# Designing a nanobody against a Variovorax DUF1799 domain-containing protein

Target, the DUF1799 domain-containing protein: MANGDGPPPFELWPEHQEAFEVFHACRTQWRVVAGAAGAWFQGLDFGAVDVAMRRLGIPRARQREVFLQLQVMEDEGIAVLNV

Starting nanobody, numbered sequentially along the chain: QVQLVESGGGLVQAGGSLRLSCAASGNLYDINIYGWYRQTPGSQRELVATIVNRGGNYAGNTNYVDSVKGRFTISGDNAKNTVYLQMSSLKPEDTAVYYCNLINFDMYTLERYDYWGQGTQVTVSS

Computed backbone of the complex, before any changes:
């Protein structure tokens, strides 16, 4: 449970719910390396993304759009996690 | 909240060995990174070694500052929520207060939380 003092969770835009589900299903599937600044999040494992989309039932017709939306979320993760 | 307790410091002769422990308690998320840092008076803390814990798997994702490569080994024990720094071939220049750092990542909300231990003194005599 959030303790009430942290920032609010990402508010979901209804049109991005599929991408958010894939993003969260892949939350342990980041490429992360130990480095001189601690850790370095490099991005999501695209093989894991492919598996997540299939297991979550993302329709083929939606997969391109969901993938592009996911990459926006990936960029945000890189920006906030690698500070 | 997470608390870190370091142990294992002390006085050792040059060429000797020590093993530092950092025991973590509290809520750990799926990805967290431990670091050992050291500091001498009047200087900034220096990163010594890091290890990535991904879901209890510590294997293979480590980094070391050049001055300790081949002499220090960082490792983790998921059952004990504990990370170790095995220090061998110790030199007087390794004398410092050693601090455990943990960065706990909530990958669901994209938040990171930093925790530090209180430090443990390592003194290497000539």
């Amino acid at each position: 449970m959030a303790n009430g003092d942290g920032p609010p969770p990402f508010e979901l835009w209804p049109e991005h719910q599929e991408a958010f589900e894939v993003f969260h299903a892949c939350r342990t599937q980041w490429r992360v390396v130990a480095g001189a600044a601690g850790a370095w999040f490099q991005g999501l494992d695209f093989g894991a993304v492919d598996v997540a989309m299939r297991r979550l039932g993302i329709p083929r017709a939606r997969q391109r759009e969901v993938f592009l939306q996911l990459q926006v979320m990936e960029d945000e993760g890189i920006a906030v996690l690698n500070v | 909240q997470v608390q870190l307790v370091e142990s294992g410091g002390g006085l050792v002769q040059a060429g000797g060995s020590l093993r530092l422990s950092c025991a973590a308690s509290g809520n750990l998320y799926d990805i967290n990174i431990y670091g050992w840092y050291r500091q001498t008076p009047g200087s900034q803390r220096e990163l010594v070694a890091t290890i990535v814990n991904r879901g209890g798997n510590y294997a293979g994702n480590t980094n070391y500052v050049d001055s300790v490569k081949g002499r220090f080994t960082i490792s983790g024990d998921n059952a004990k929520n504990t990370v170790y720094l095995q220090m061998s071939s110790l030199k007087p220049e390794d004398t410092a207060v050693y601090y455990c750092n943990l960065i706990n990542f909530d990958m669901y909300t994209l938040e990171r939380y930093d925790y530090w231990g209180q430090g443990t003194q390592v003194t290497v005599s000539s």

All structures and binding effects here are computed and would need experiments to confirm them.

## The CDR1 and CDR3 contacts

Problem: Does D30->W/F105->W compromise the nanobody's predicted binding?

Solution: Yes, it does. In the starting nanobody, our first working design, CDR1's D30 forms a salt bridge with target R27, and CDR3's F105 rests against target F41 and L81. Tryptophan cannot form that salt bridge, but the candidate has no reliable pose, so the cause stays uncertain.

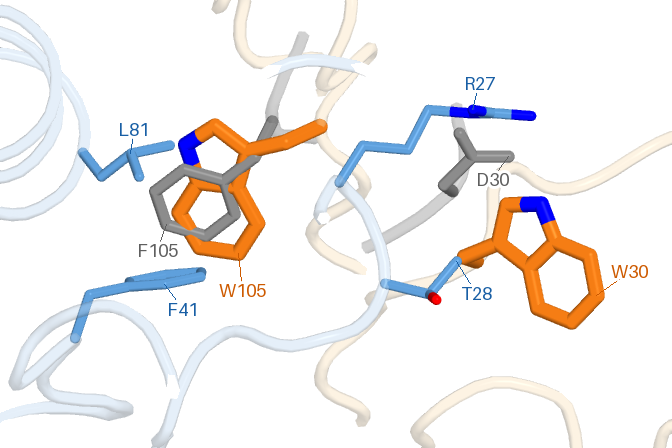
D30->W/F105->W near target R27, T28, F41 and L81, with old side chains gray, new ones orange and target residues blue. Only one of the repeated predictions is pictured each time, with dashes for its possible hydrogen bonds; some don't hold up in repeat predictions, and the text doesn't count them.

Problem: Is it correct that I33->Q/Y108->W outperforms the working design?

Solution: No, predicted performance is on par. In CDR1, Q33 keeps isoleucine's contact with target A39 and adds a hydrogen bond to its backbone. In CDR3, W108 touches target R27 as well as tyrosine's partner, H24. Binder F105 loses target L81, perhaps offsetting these gains, and neither substitution is kept.

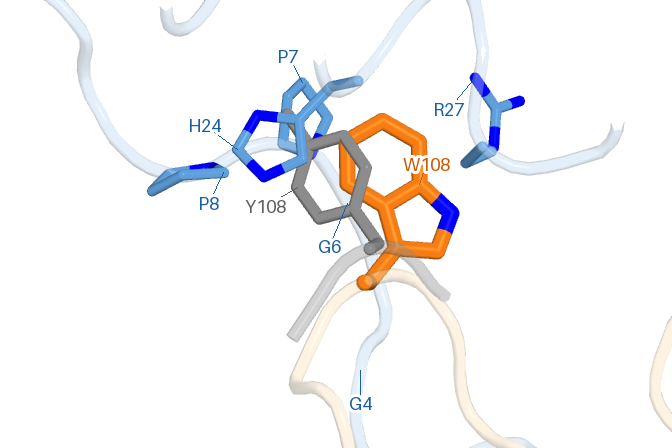
Y108->W near target H24 and R27.

Problem: What is your best estimate of how F105->W/Y108->S/L110->F affects binding?

Solution: It strengthens it greatly, by this estimate, and becomes the working design. W105 retains target F41 and L81, while little S108 only grazes target H24 and R27. Where L110 met target F23 and G77, phenylalanine also reaches V80 and L81. Wider coverage of this hydrophobic helical surface plausibly helps, though the three CDR3 substitutions share the credit.

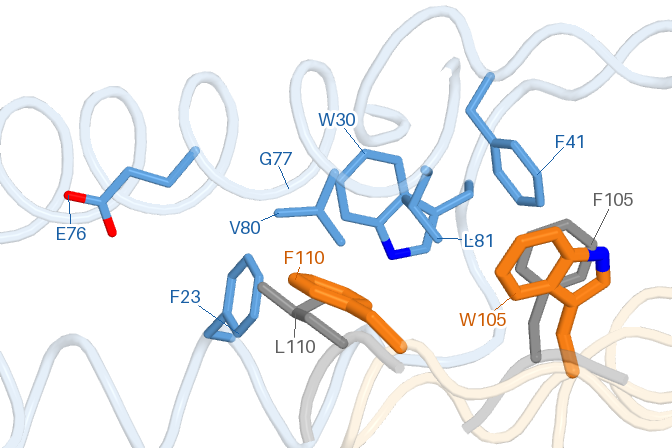
L110->F and F105->W near target F23, F41, G77, V80 and L81.

## CDR2 and the helical face

Problem: Does binding get worse or better with R54->V?

Solution: Much worse, the prediction says. CDR2's R54 hydrogen-bonds to the backbone of target W30. Valine touches only target T28, and the pose shifts. It seems too short to replace the lost bond with useful packing.

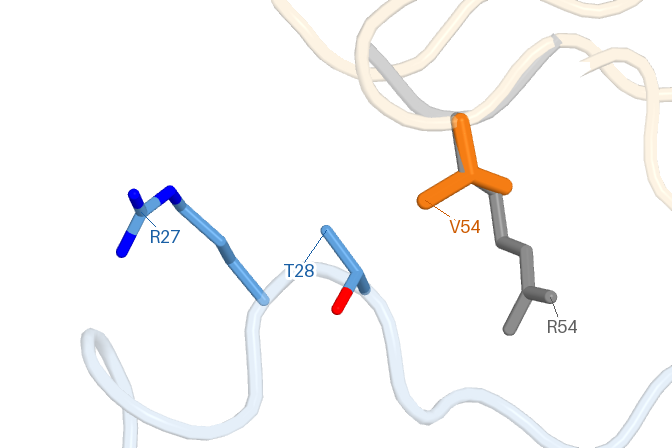
R54->V near target R27 and T28, with the old binder laid onto the new pose.

Problem: Does R54->S favour binding or disfavour it?

Solution: It disfavours it in the model. Serine hydrogen-bonds to target R27, but in a different pose and without arginine's bond to target W30. Like valine, it may lack the necessary reach, so R54 stays.

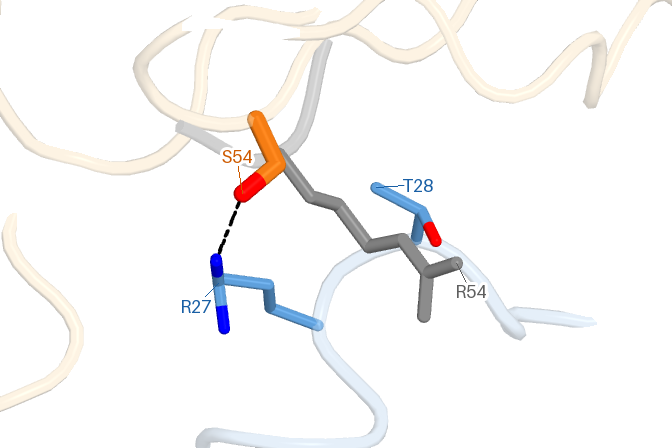
R54->S near target R27 and T28, with the old binder laid onto the new pose.

Problem: Tell me if G55->K/F110->N compromises binding.

Solution: Yes, predicted binding falls sharply. CDR2's G55 skims target T28, whereas lysine finds no stable partner. In a changed pose, N110 touches target F10 and V80, giving up phenylalanine's contacts with F23, G77 and L81. A small polar amide probably suits that greasy patch poorly, though lysine may also contribute.

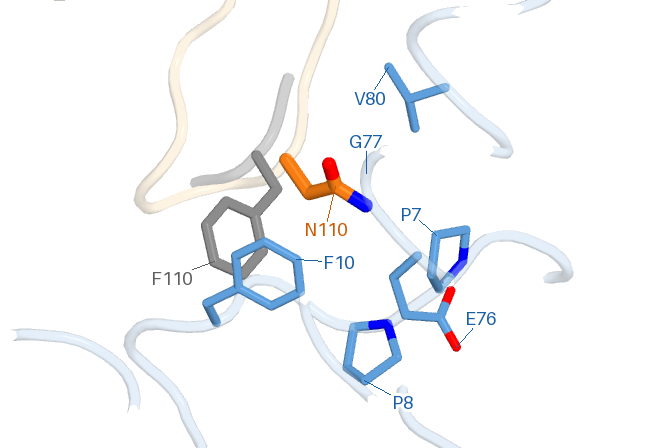
F110->N near target F10, G77 and V80, with the old binder laid onto the new pose.

Problem: Would I33->Y/F110->Y outperform the working design?

Solution: No, it is predicted to underperform badly, with no trustworthy pose. Binder I33 only brushes target V32, A34 and A39, while F110 lies snugly on the helices. Tyrosine adds bulk at 33 and a hydroxyl that may be costly to bury at 110. Either could be responsible.

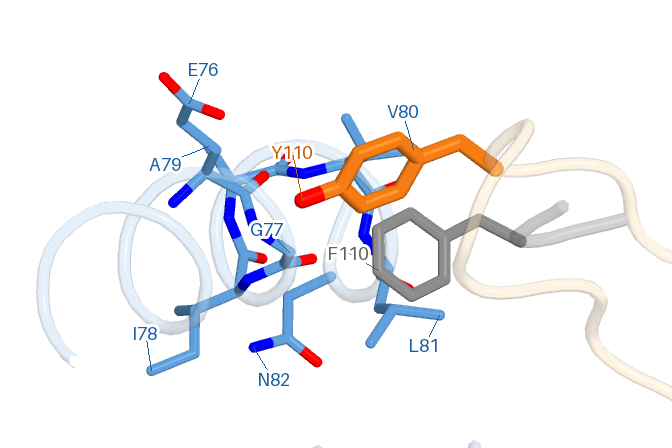
F110->Y near target G77, V80 and L81, with the variant laid onto the earlier pose.

Problem: Would you estimate that R54->L strengthens, weakens or preserves binding?

Solution: It strengthens it, by this estimate, and joins the working design. Leucine trades arginine's backbone hydrogen bond for packing against target T28, W30 and V32. The pose shifts, bringing binder I31 and I33 onto target F41. Leucine apparently reaches a nonpolar surface that valine and serine miss.

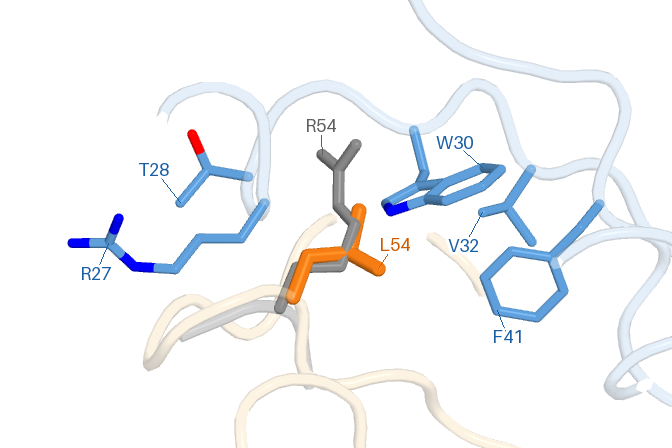
R54->L near target T28, W30 and V32, with the old binder laid onto the new pose.

## Around the rim of the interface

Problem: Is binding worse or better with S108->Y/E111->R?

Solution: Worse, most likely, according to the model. Serine scarcely meets target F20, while tyrosine leans on target H24. CDR3 position 111 has no steady partner with either side chain. Binder L54 loses target T28, and framework N63 loses a hydrogen bond to the backbone of target G38, so the added bulk may disturb the fit.

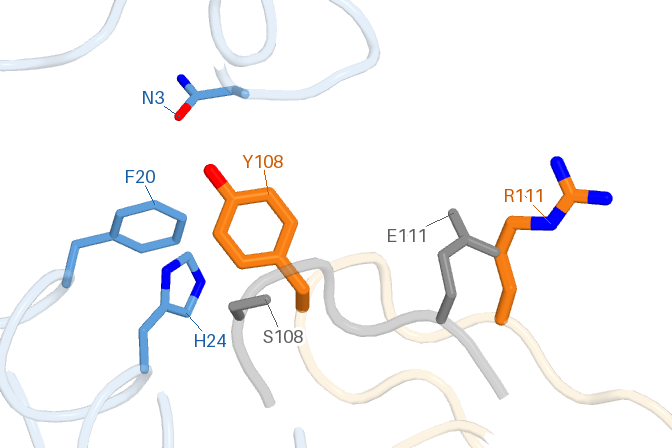
S108->Y/E111->R near target F20 and H24.

Problem: Does I31->E/G55->K/R112->N favour binding?

Solution: It strongly disfavours predicted binding, and no dependable pose emerges. The substitutions put a charge where CDR1's I31 meets target F41, place lysine near target R27, and shorten CDR3's R112, which bonds to the backbone of target V80. Each is a plausible liability.

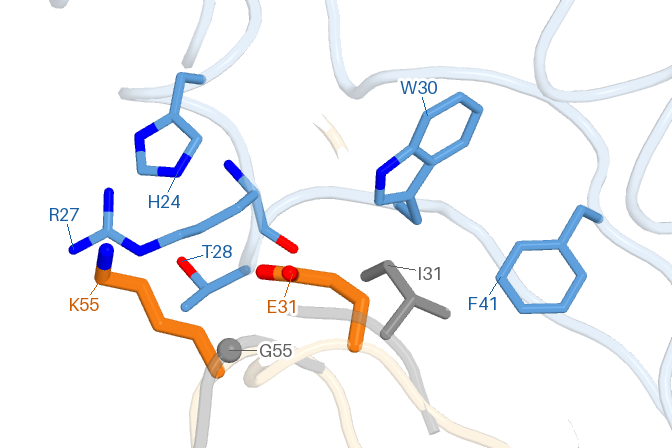
I31->E and G55->K near target R27, T28 and F41, with the variant laid onto the earlier pose.

Problem: Tell me whether R112->K compromises binding.

Solution: No, predicted binding is intact. Like arginine, lysine lies against target V80 and hydrogen-bonds to its backbone, suggesting that either long, positive side chain serves. With nothing gained, R112 stays.

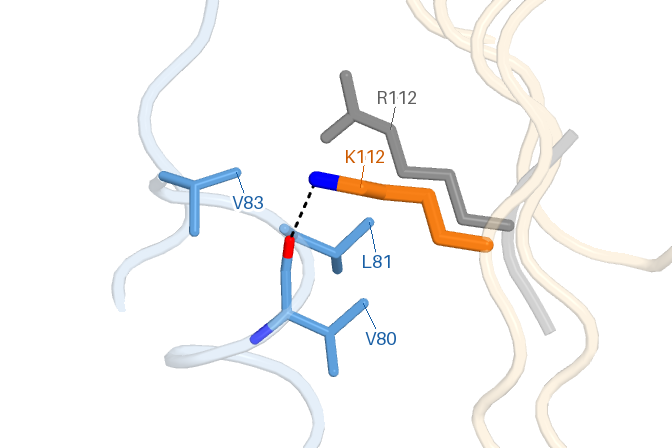
R112->K near target V80, L81 and V83.

## CDR1 and CDR2 along target residues 24 to 41

Problem: Is it correct that I31->L/L54->F/G55->D beats the working design?

Solution: No, it falls far short in the prediction. L31 keeps target F41 and adds L81, and D55 turns glycine's faint contact with target R27 into a salt bridge. However, F54 misses leucine's partner V32, and binder M107 loses target W30. These losses may matter, but the contacts do not readily explain so large a drop.

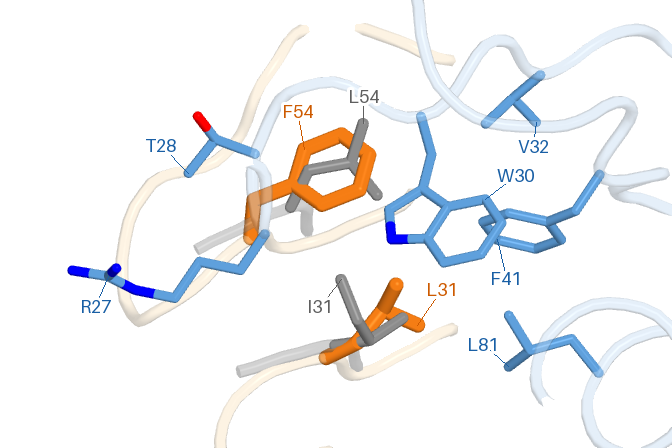
L54->F and I31->L near target W30, V32, F41 and L81.

Problem: What is your estimate for binding with I31->T/L54->I/N57->Y?

Solution: It weakens greatly, by this estimate. T31 still touches target F41, and CDR2 position 57 has no steady contact before or after. I54 keeps target T28 but loses W30 and V32. Isoleucine branches near the backbone, as valine does, so shape may matter here, although this candidate cannot isolate it.

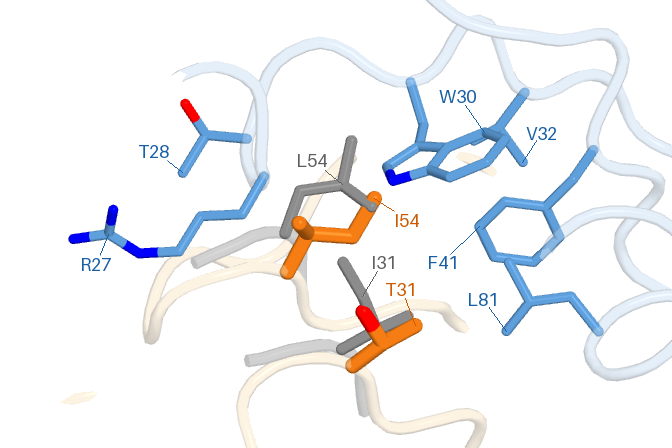
L54->I and I31->T near target T28, W30, V32 and F41.

Problem: Does binding get worse or better with L54->Q/G55->S/W105->E?

Solution: Worse, the model suggests. In a shifted pose, Q54 swaps leucine's packing for hydrogen bonds to the backbone of target Q29 and W30, and S55 bonds to target T28. Tryptophan 105 had covered target W30, G77, V80 and L81, while glutamate meets only F41 and L81. The new bonds probably cannot repay lost packing and a charge on hydrophobic ground.

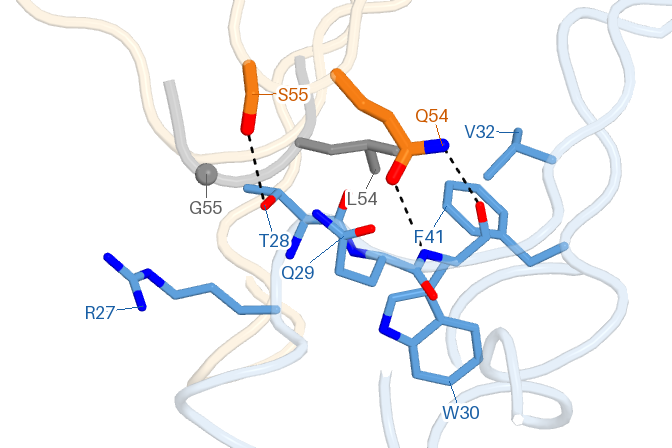
L54->Q and G55->S near target T28, Q29 and W30.

Problem: Does D30->L favour binding or disfavour it?

Solution: It heavily disfavours computed binding. In the working design, D30 hydrogen-bonds to target H24 and touches target R27. Leucine keeps only the R27 contact. Losing both the bond and a negative charge beside arginine likely explains the cost.

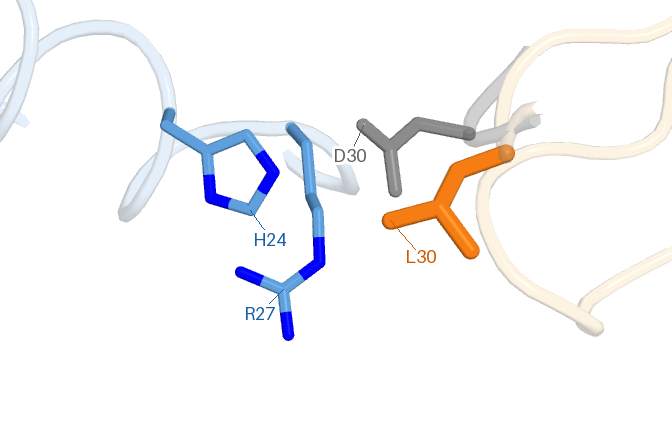
D30->L near target H24 and R27.

## The CDR loops and their backbones

Problem: Tell me if S108->P compromises binding.

Solution: Yes, in the prediction. Proline replaces serine's slight contact with target F20 by packing on H24 and R27. The pose shifts, and binder T50, L54 and N63 all lose contacts. Proline's rigid ring may reshape CDR3 at the expense of the wider interface.

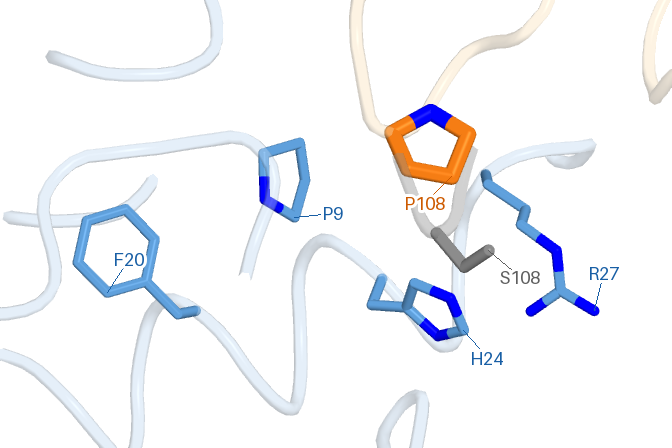
S108->P near target F20, H24 and R27.

Problem: Is it correct that G55->Y outperforms the working design?

Solution: No, it is predicted to do far worse and has no convincing pose. Glycine only grazes target R27 and T28. The loop may need its flexibility or small size, which fits the poor showing of every candidate that replaces it.

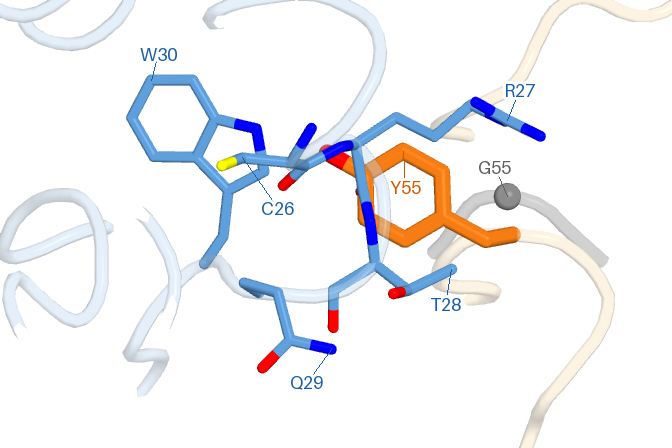
G55->Y near target R27 and T28, with the variant laid onto the earlier pose.

Problem: Would you estimate that W105->F/E111->R strengthens, weakens or preserves binding?

Solution: It strengthens it, by this estimate, and both substitutions are kept. F105 gives up target W30 but holds G77, V80 and L81, and binder I31 gains target L81. Unlike the unengaged glutamate, R111 bonds to the backbone of target G6 and rests on P8. Arginine found no such hold alongside Y108 and W105, so its value may depend on its neighbours.

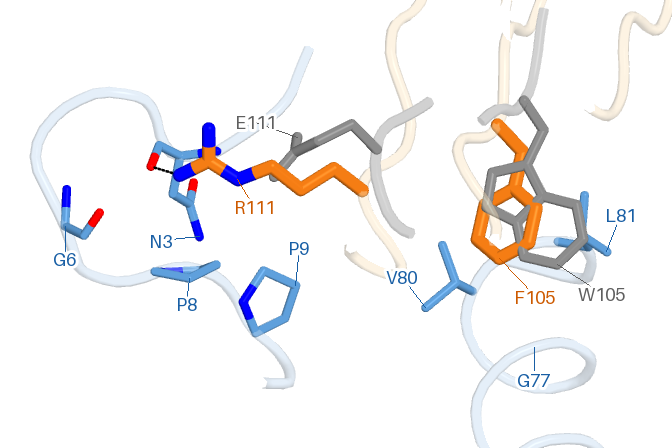
W105->F/E111->R near target G6, P8, G77, V80 and L81.

Problem: Is binding worse or better with I33->L/R111->N/Y113->H?

Solution: Worse, as modelled, so the working design stands. L33 touches target A39 instead of F41, which binder L54 also loses. N111 gives up target G6 and P8 and merely brushes V80, probably being too short. CDR3 position 113 has no steady partner either way.

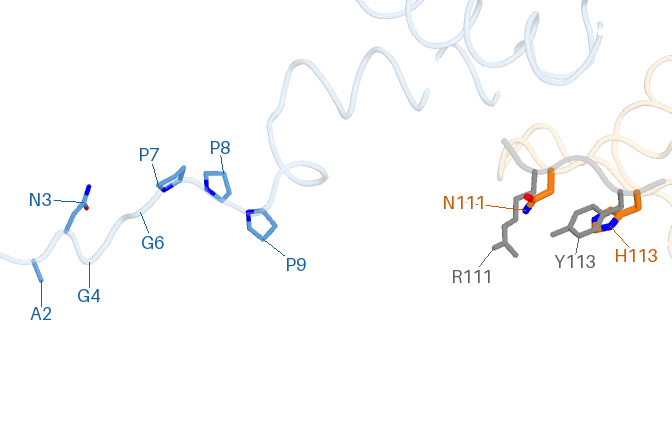
R111->N and Y113->H near target G6, P7 and P8.

## What this target wants

The best design carries R54->L/Y108->S/L110->F/E111->R, with position 105 back to phenylalanine. It has a confidently modelled interface and is predicted to bind far better than the start.

Final nanobody: QVQLVESGGGLVQAGGSLRLSCAASGNLYDINIYGWYRQTPGSQRELVATIVNLGGNYAGNTNYVDSVKGRFTISGDNAKNTVYLQMSSLKPEDTAVYYCNLINFDMSTFRRYDYWGQGTQVTVSS

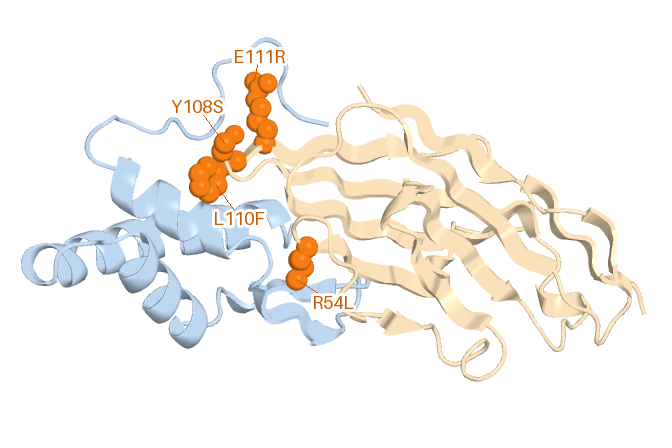
The final complex, with the target pale blue, the binder pale orange and side chains that differ from the start as orange spheres.

The predictions favour a hydrophobic centre. Binder F105, M107 and F110 cover the target's helices around F23, G77 and L81. Binder L54 fits against target W30 and V32 and joins I31, I33 and V52 on target F41.

At the edges, they favour aspartate at binder position 30 for target H24, glycine at 55 and serine at 108. Long, positive side chains appear to suit the bonds to the target's backbone, with arginine at 111 and arginine or lysine at 112.

They argue against valine or serine at 54, leucine at 30, tyrosine at 55 and proline at 108. Polar replacements at 31, 105 and 110 also look unpromising, though these appear only alongside other substitutions. An extra hydrogen bond or salt bridge is no guarantee of a predicted gain when the surrounding packing suffers.